Our target was a fascin domain-containing protein from Ceratobasidium sp. AG-Ba, or possibly one domain of it: MSIQAGTYSLRSVLDPTIFVGTGAVPAIYPPYPAPLRSIEAAYKDAINIQPTTGGYYVLKAHGQFIGYNGTDVKLLPLGGTAVEWAIVEVNGTDVYRLELPNQGKWWMTSGVKYTTIQLVDDDESLSEEWSILPYKF

Our starting binder was this nanobody: QVQLVESGGGLVQAGGSLRLSCAASGFTFSNIVMAWYRQAPGKEREWVAAIRVATGTSKYADSVKGRFTISRDNAKNTVYLQMNSLKPEDTAVYYCYVLLGDVYWGQGTQVTVSA

The two are predicted to dock like this:
């Protein structure tokens, strides 16, 4: 099932007290290209998800595209080229995995709060699985 | 209505073993995740182990790897936590939970490990 355009929160299947967010960042301009982290619910980010014509998705938080540097999932500087992510449903579930297509790398939480969300080789573990929930403050 | 009932807690000496059970009702045991959390006095809840009940795929917190085993019996709608080589640091209330879109918690069972 495809994800409709909208604003969501991402919650870890491994540990449902973990959400995706930047945490506290400097209030500066141009905006800091902060890493995305495993964060508690109170500080979760509103993540805008937009389908592309190729069946992939562009993700934004804080008005910035979500991309990566090395293995770190992070916000890109303003004016950066959007990364197109694959959002793949786990068979027979309402649970998803997020992939950097053609590189076999998946979003992963370590299960430890405030650590950076990493791109890792697929090991089919629960640490790579996410609920995509309508965003609520 | 979703109901989770934990049992099997108690007092045990360090190095001992306990087996916790979580009996579930009010939903179908299919493509769901169930897990164990624990909370020691004055501490935040800590994730312990999780299992996808349909496949048995499981994952453990580093603090319990090699000592604890999560398992399920789908015919009985029950998830277990086998705890071996217990340490005083494992003393906590252990909660079962299930992920059905929302997360549902049991009421917990006390585990106390004496030195």
């Amino acid at each position: 099932m495809s994800i409709q355009a909208g604003t969501y929160s991402l919650r870890s299947v491994l540990d449902p007290t973990i959400f995706v967010g930047t945490g506290a960042v400097p209030a500066i301009y141009p905006p800091y290209p902060a890493p995305l982290r495993s964060i508690e619910a109170a500080y979760k980010d509103a993540i805008n998800i937009q389908p592309t014509t190729g069946g992939y998705y562009v993700l934004k938080a804080h008005g910035q595209f979500i991309g990566y540097n090395g293995t770190d999932v992070k916000l890109l500087p303003l004016g950066g080229t959007a990364v197109e992510w694959a959002i793949v449903e786990v068979n027979g579930t309402d649970v998803y995995r997020l992939e950097l297509p053609n590189q076999g790398k998946w979003w992963m939480t370590s299960g430890v709060k405030y650590t950076t969300i990493q791109l890792v080789d697929d090991d089919e573990s629960l640490s790579e699985e996410w609920s995509i929930l309508p965003y609520k403050f | 209505q979703v109901q989770l009932v934990e049992s099997g807690g108690g007092l045990v000496q360090a190095g001992g073993s306990l087996r916790l059970s979580c009996a579930a009702s009010g939903f179908t045991f299919s493509n769901i995740v169930m897990a164990w959390y624990r909370q020691a006095p004055g501490k935040e809840r800590e994730w312990v182990a999780a299992i996808r009940v349909a496949t048995g795929t499981s994952k453990y917190a580093d603090s319990v790897k090699g000592r604890f085993t999560i398992s399920r019996d789908n015919a009985k709608n029950t998830v277990y936590l086998q705890m071996n080589s217990l340490k005083p640091e494992d003393t906590a209330v252990y909660y079962c939970y299930v992920l059905l879109g929302d997360v549902y918690w049991g009421q917990g069972t006390q585990v106390t490990v004496s030195a």

The site lay mostly on target loops, including V13 to T17 and the stretch around L126 and E129, with R11 on a strand. The nanobody's framework Y37 and W47 met target L14 and D15, its R52 formed a salt bridge with target E129, and its CDR3 lay against target R11 and P16.

Nothing here was measured: all structures and binding effects were computed. Numbering runs sequentially along each chain. Swapped residues are the nanobody's, the residues they touch are the target's, and the reference is the best design so far.

Step one was D to K at position 102 in CDR3, where the aspartate grazed R11. The complex was predicted to form less readily. No reliable pose emerged, perhaps because a positive charge now sat near the target's arginine.

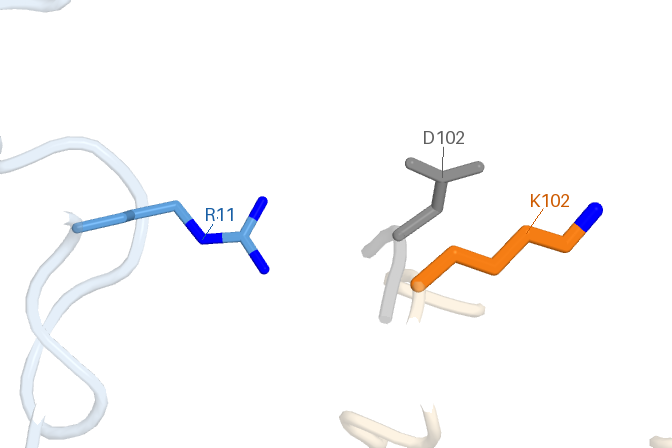
D to K at position 102 near R11, with the old side chain gray, the new one orange and target residues blue. These views use one predicted model apiece and draw its polar contacts as dashes; a bond that most other predictions lack is treated as absent in the text.

Step two was V to I at position 33 in CDR1, which rested against V13. Predicted binding was reduced. The model found no convincing pose, so there may have been little room for another carbon.

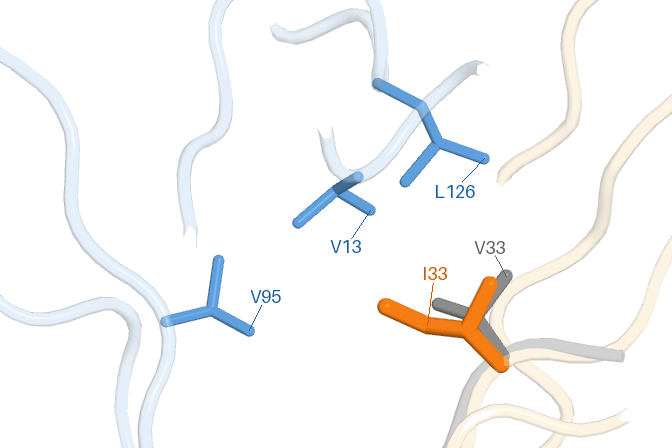
V to I at position 33, with target V13, V95 and L126.

Step three combined A to S at position 54, L to V at 99 and G to R at 101. A54 had no steady contact, L99 leaned on V13, and G101's backbone hydrogen-bonded to R11. Predicted affinity moved sharply upward, making this the reference. S54 stayed clear, V99 brushed R11, V13, P16 and S131, and R101 brushed R11, D94, L133 and P134. CDR3 may have fitted better, though this step could not divide the credit.

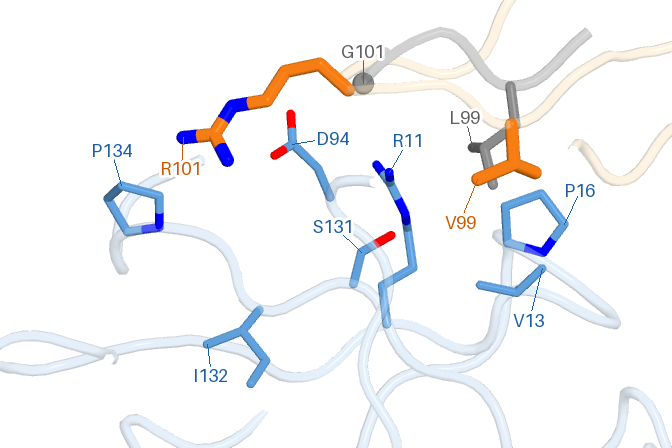
L to V at position 99 and G to R at 101, with target R11, V13, P16 and D94.

Step four was A to M at position 50 in CDR2, which lightly touched L14 and L126. The modelled complex formed far less readily. Methionine packed against S125 and L126, but the pose shifted. Nanobody Y37 and Y97 found new hydrogen bonds, while V33 lost target V13 and Y37 lost target T17. The longer side chain probably pushed the binder out of place.

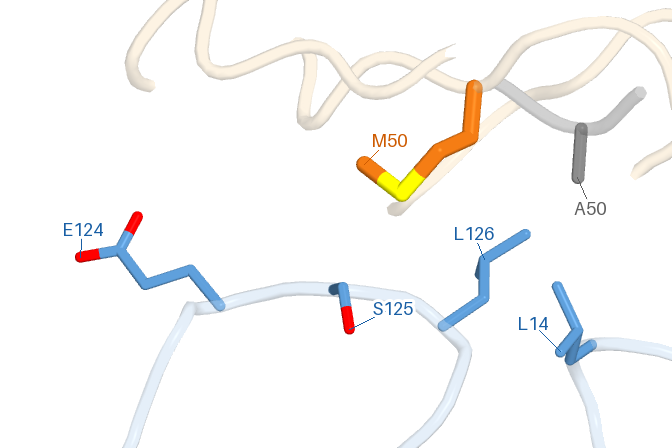
A to M at position 50, with target L14, S125 and L126.

Step five paired K to Y at position 59, which lay against L14, with D to K at 102, near R11. Computed binding was greatly reduced, with no dependable pose. The lysine had already hurt alone, so the tyrosine's share was unclear.

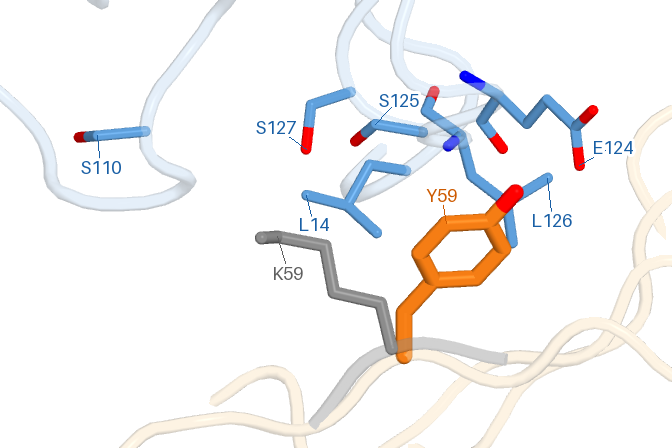
K to Y at position 59, overlaid on the reference pose, with target L14, L126 and S127.

Step six took I to K at position 51, D to P at 102 and V to P at 103. The old residues had skimmed L126, skimmed R11 and packed against P16, respectively. Expected affinity fell steeply, and the pose was uncertain. Consecutive prolines may have distorted CDR3, or the lysine may have disturbed a normally buried position.

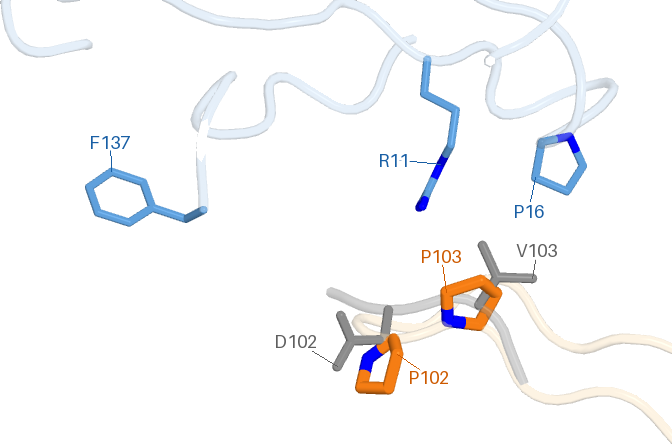
D to P at position 102 and V to P at 103, with target R11, P16 and F137.

Step seven was K to S at position 59, against L14, and V to A at 99, loosely among R11, V13, P16 and S131. The complex was expected to form less readily. S59 only grazed L14, S125 and L126, while A99 packed against P16, and the backbones of nanobody L100 and R101 hydrogen-bonded to target R11. Those gains apparently did not repay the loss of side-chain bulk.

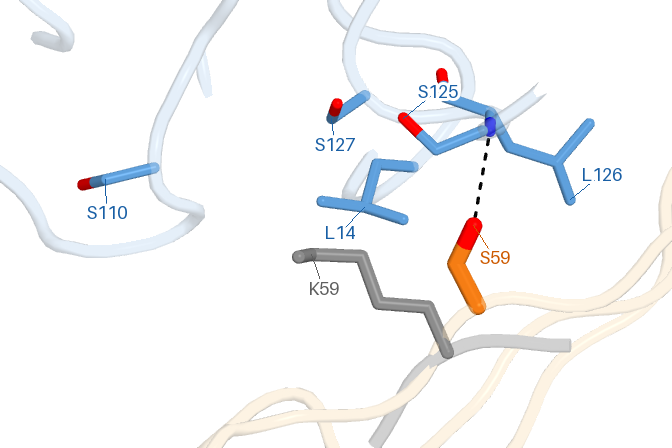
K to S at position 59, with target L14, S125 and L126.

Step eight combined N to V at position 31, R to W at 52 and K to L at 59. N31 brushed V90, N91 and T93, R52 lay on L126 and paired with E129, and K59 met L14. Predicted binding dropped heavily, with no trustworthy pose. Tryptophan could not keep the salt bridge, one plausible cause among several.

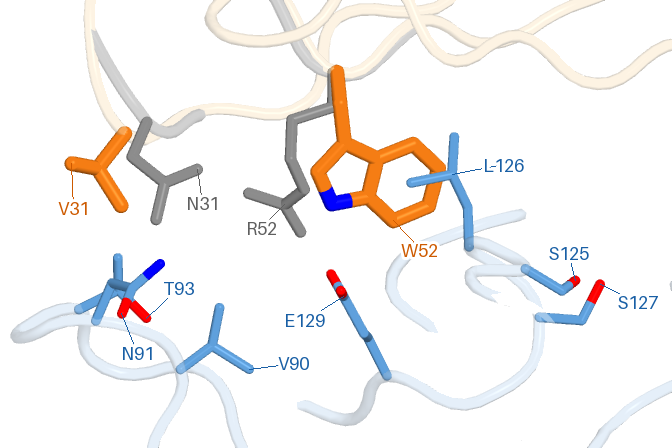
N to V at position 31 and R to W at 52, overlaid on the reference pose, with target T93, L126 and E129.

Step nine brought I to L at position 51, K to L at 59 and D to K at 102, which had touched L126, L14 and R11, respectively. Modelled affinity moved far downward. The leucines kept their predecessors' contacts, but K102 had no steady partner, and nanobody Y37 lost target T17. Preserving nonpolar contacts was evidently not enough.

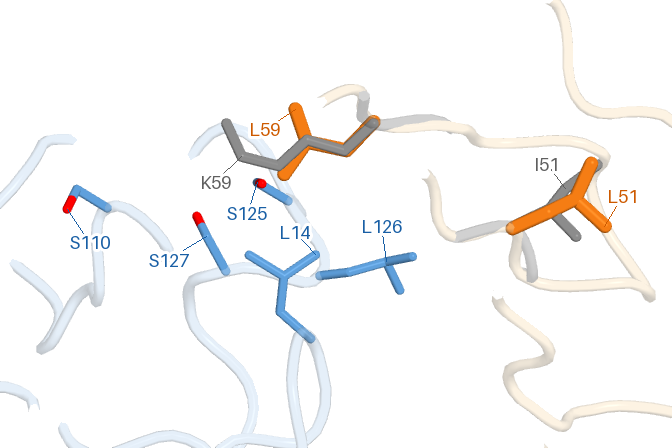
I to L at position 51 and K to L at 59, with target L14 and L126.

Step ten was T to V at position 57, just touching E124 and L126. The complex was predicted to form about as readily, so the reference stood. The similarly shaped valine kept both contacts, and nanobody Y37 lost its hydrogen bond to target T17 at no apparent cost.

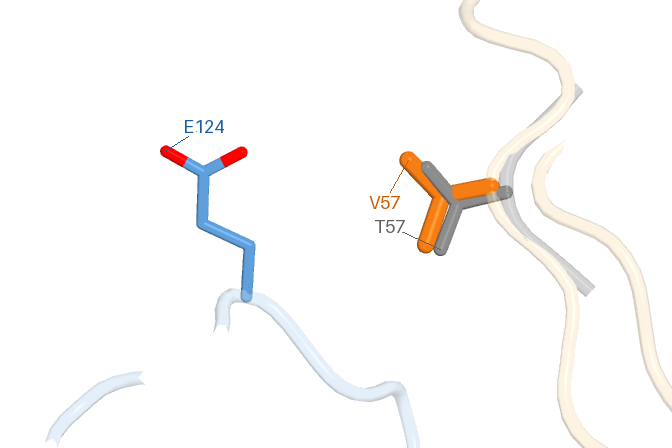
T to V at position 57, with target E124.

Step eleven was V to P at position 99 and R to K at 101, both lightly touching R11 and its surroundings. Computed binding was much reduced, and no clear pose remained. Proline may have strained the loop, or lysine may have substituted poorly for arginine's broad tip.

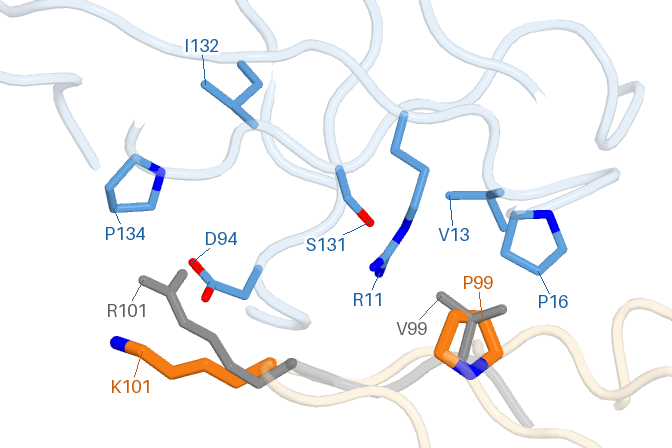
V to P at position 99 and R to K at 101, with target R11, P16 and D94.

Step twelve was V to L at position 99, undoing an earlier swap where valine brushed R11, V13, P16 and S131. Predicted affinity moved downward. Leucine settled against V13 again. This isolated a preference for valine, perhaps because its compact, branched shape suited the loop.

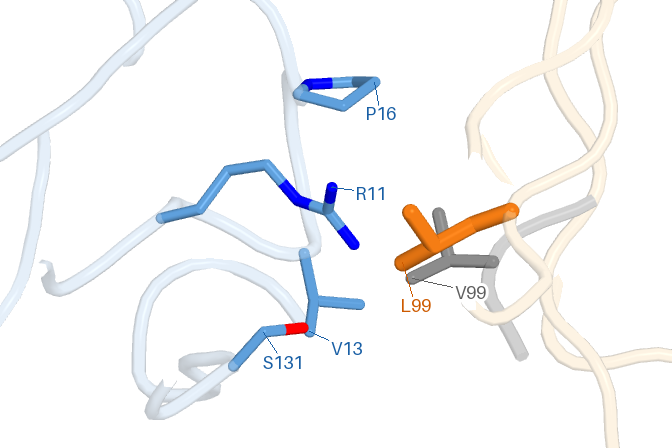
V to L at position 99, with target R11, V13, P16 and S131.

Step thirteen paired V to T at position 53, which had no steady contact, with Y to I at 97, which hydrogen-bonded to L14's backbone and lay against P16. The modelled complex formed more readily, giving a new reference. T53 stayed clear, and I97 kept only the P16 contact. Nanobody V99 now packed against P16 too, and the L100 and R101 backbones bonded to R11, though Y37 lost its hydrogen bond to T17. A smaller residue at 97 may have let CDR3 settle, but neither swap was tested alone.

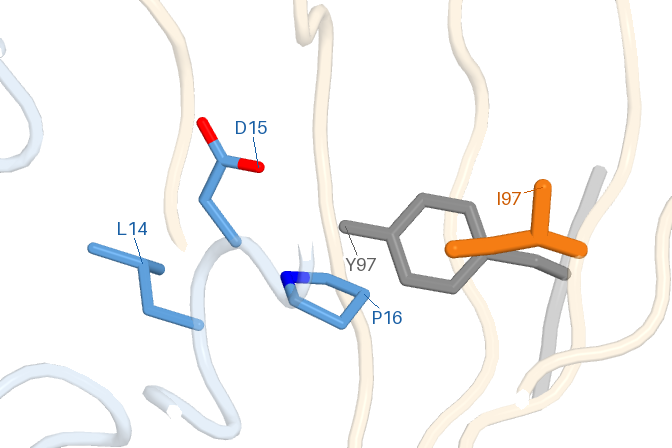
Y to I at position 97, with target L14, D15 and P16.

Step fourteen was I to V at position 32 in CDR1, which had no steady target contact. Predicted binding improved, and this became the reference. Valine had no steady contact either, so the interface offered no explanation.

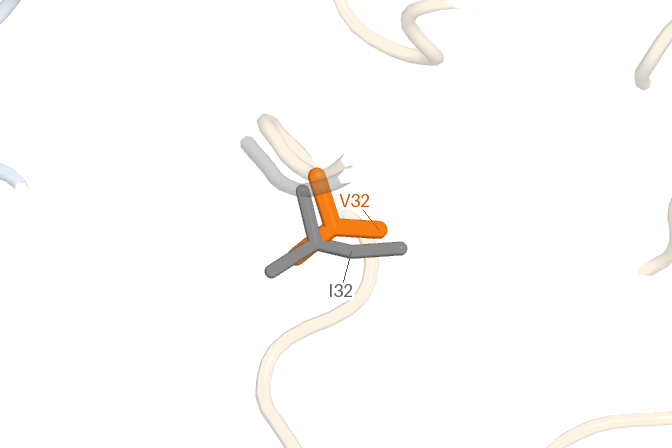
I to V at position 32, with no target residue close enough to draw.

Step fifteen was A to K at position 50, near L14 and L126, and K to H at 59, which lay against L14 and by now hydrogen-bonded to S127. Expected affinity moved sharply downward, without a credible pose. Lysine at 50 probably crowded the interface as methionine had, and histidine may have lacked the reach at 59.

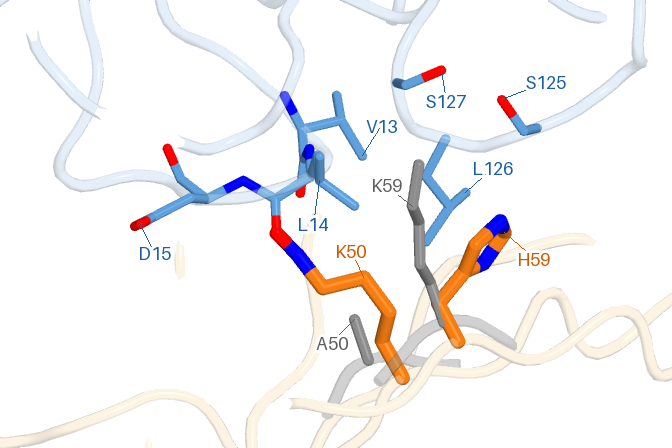
A to K at position 50 and K to H at 59, with target L14, L126 and S127.

Step sixteen was F to T at position 29 in CDR1, which made no lasting target contact. The complex was predicted to form about as readily, and the reference stayed. Threonine also made none, which probably explained the indifference.

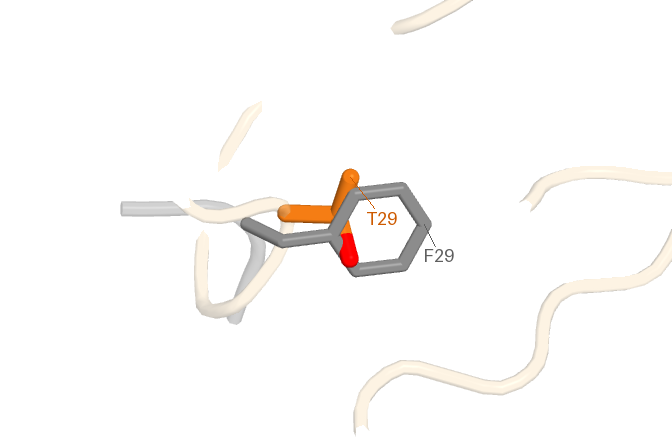
F to T at position 29, with no target residue close enough to draw.

The best design was therefore the one from step fourteen, carrying V32, T53, S54, I97, V99 and R101. Its interface was confidently modelled, and its predicted binding far exceeded the start's: QVQLVESGGGLVQAGGSLRLSCAASGFTFSNVVMAWYRQAPGKEREWVAAIRTSTGTSKYADSVKGRFTISRDNAKNTVYLQMNSLKPEDTAVYYCIVVLRDVYWGQGTQVTVSA

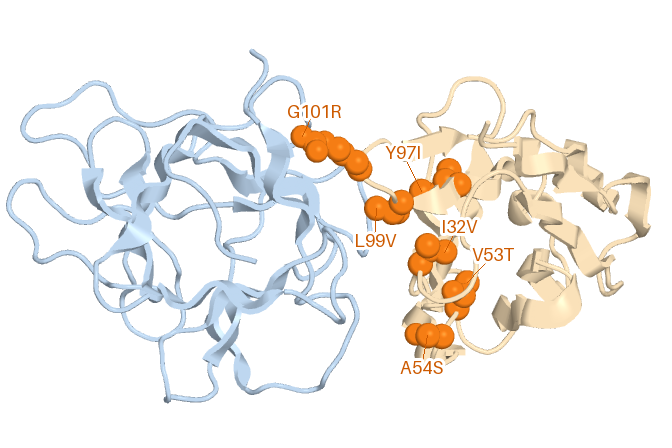
The final complex, with the target pale blue, the nanobody pale orange and changed side chains as orange spheres.

So what did this target want? The predictions favored compact nonpolar side chains on its V13 to P16 loop: nanobody V33 against V13 and L126, and I97, V99 and V103 against P16. The nanobody's aromatic Y37 and W47, never varied, held target L14 and D15, while its backbone at 100 and 101 bonded to target R11. The favored designs also kept two long, positive side chains, R52 for target E129 and K59 for target L14 and S127, though these were only ever swapped alongside others.

The predictions argued against enlarging nanobody A50 or V33, against leucine at 99 and against lysine at 102. More tentatively, they disfavored prolines in CDR3.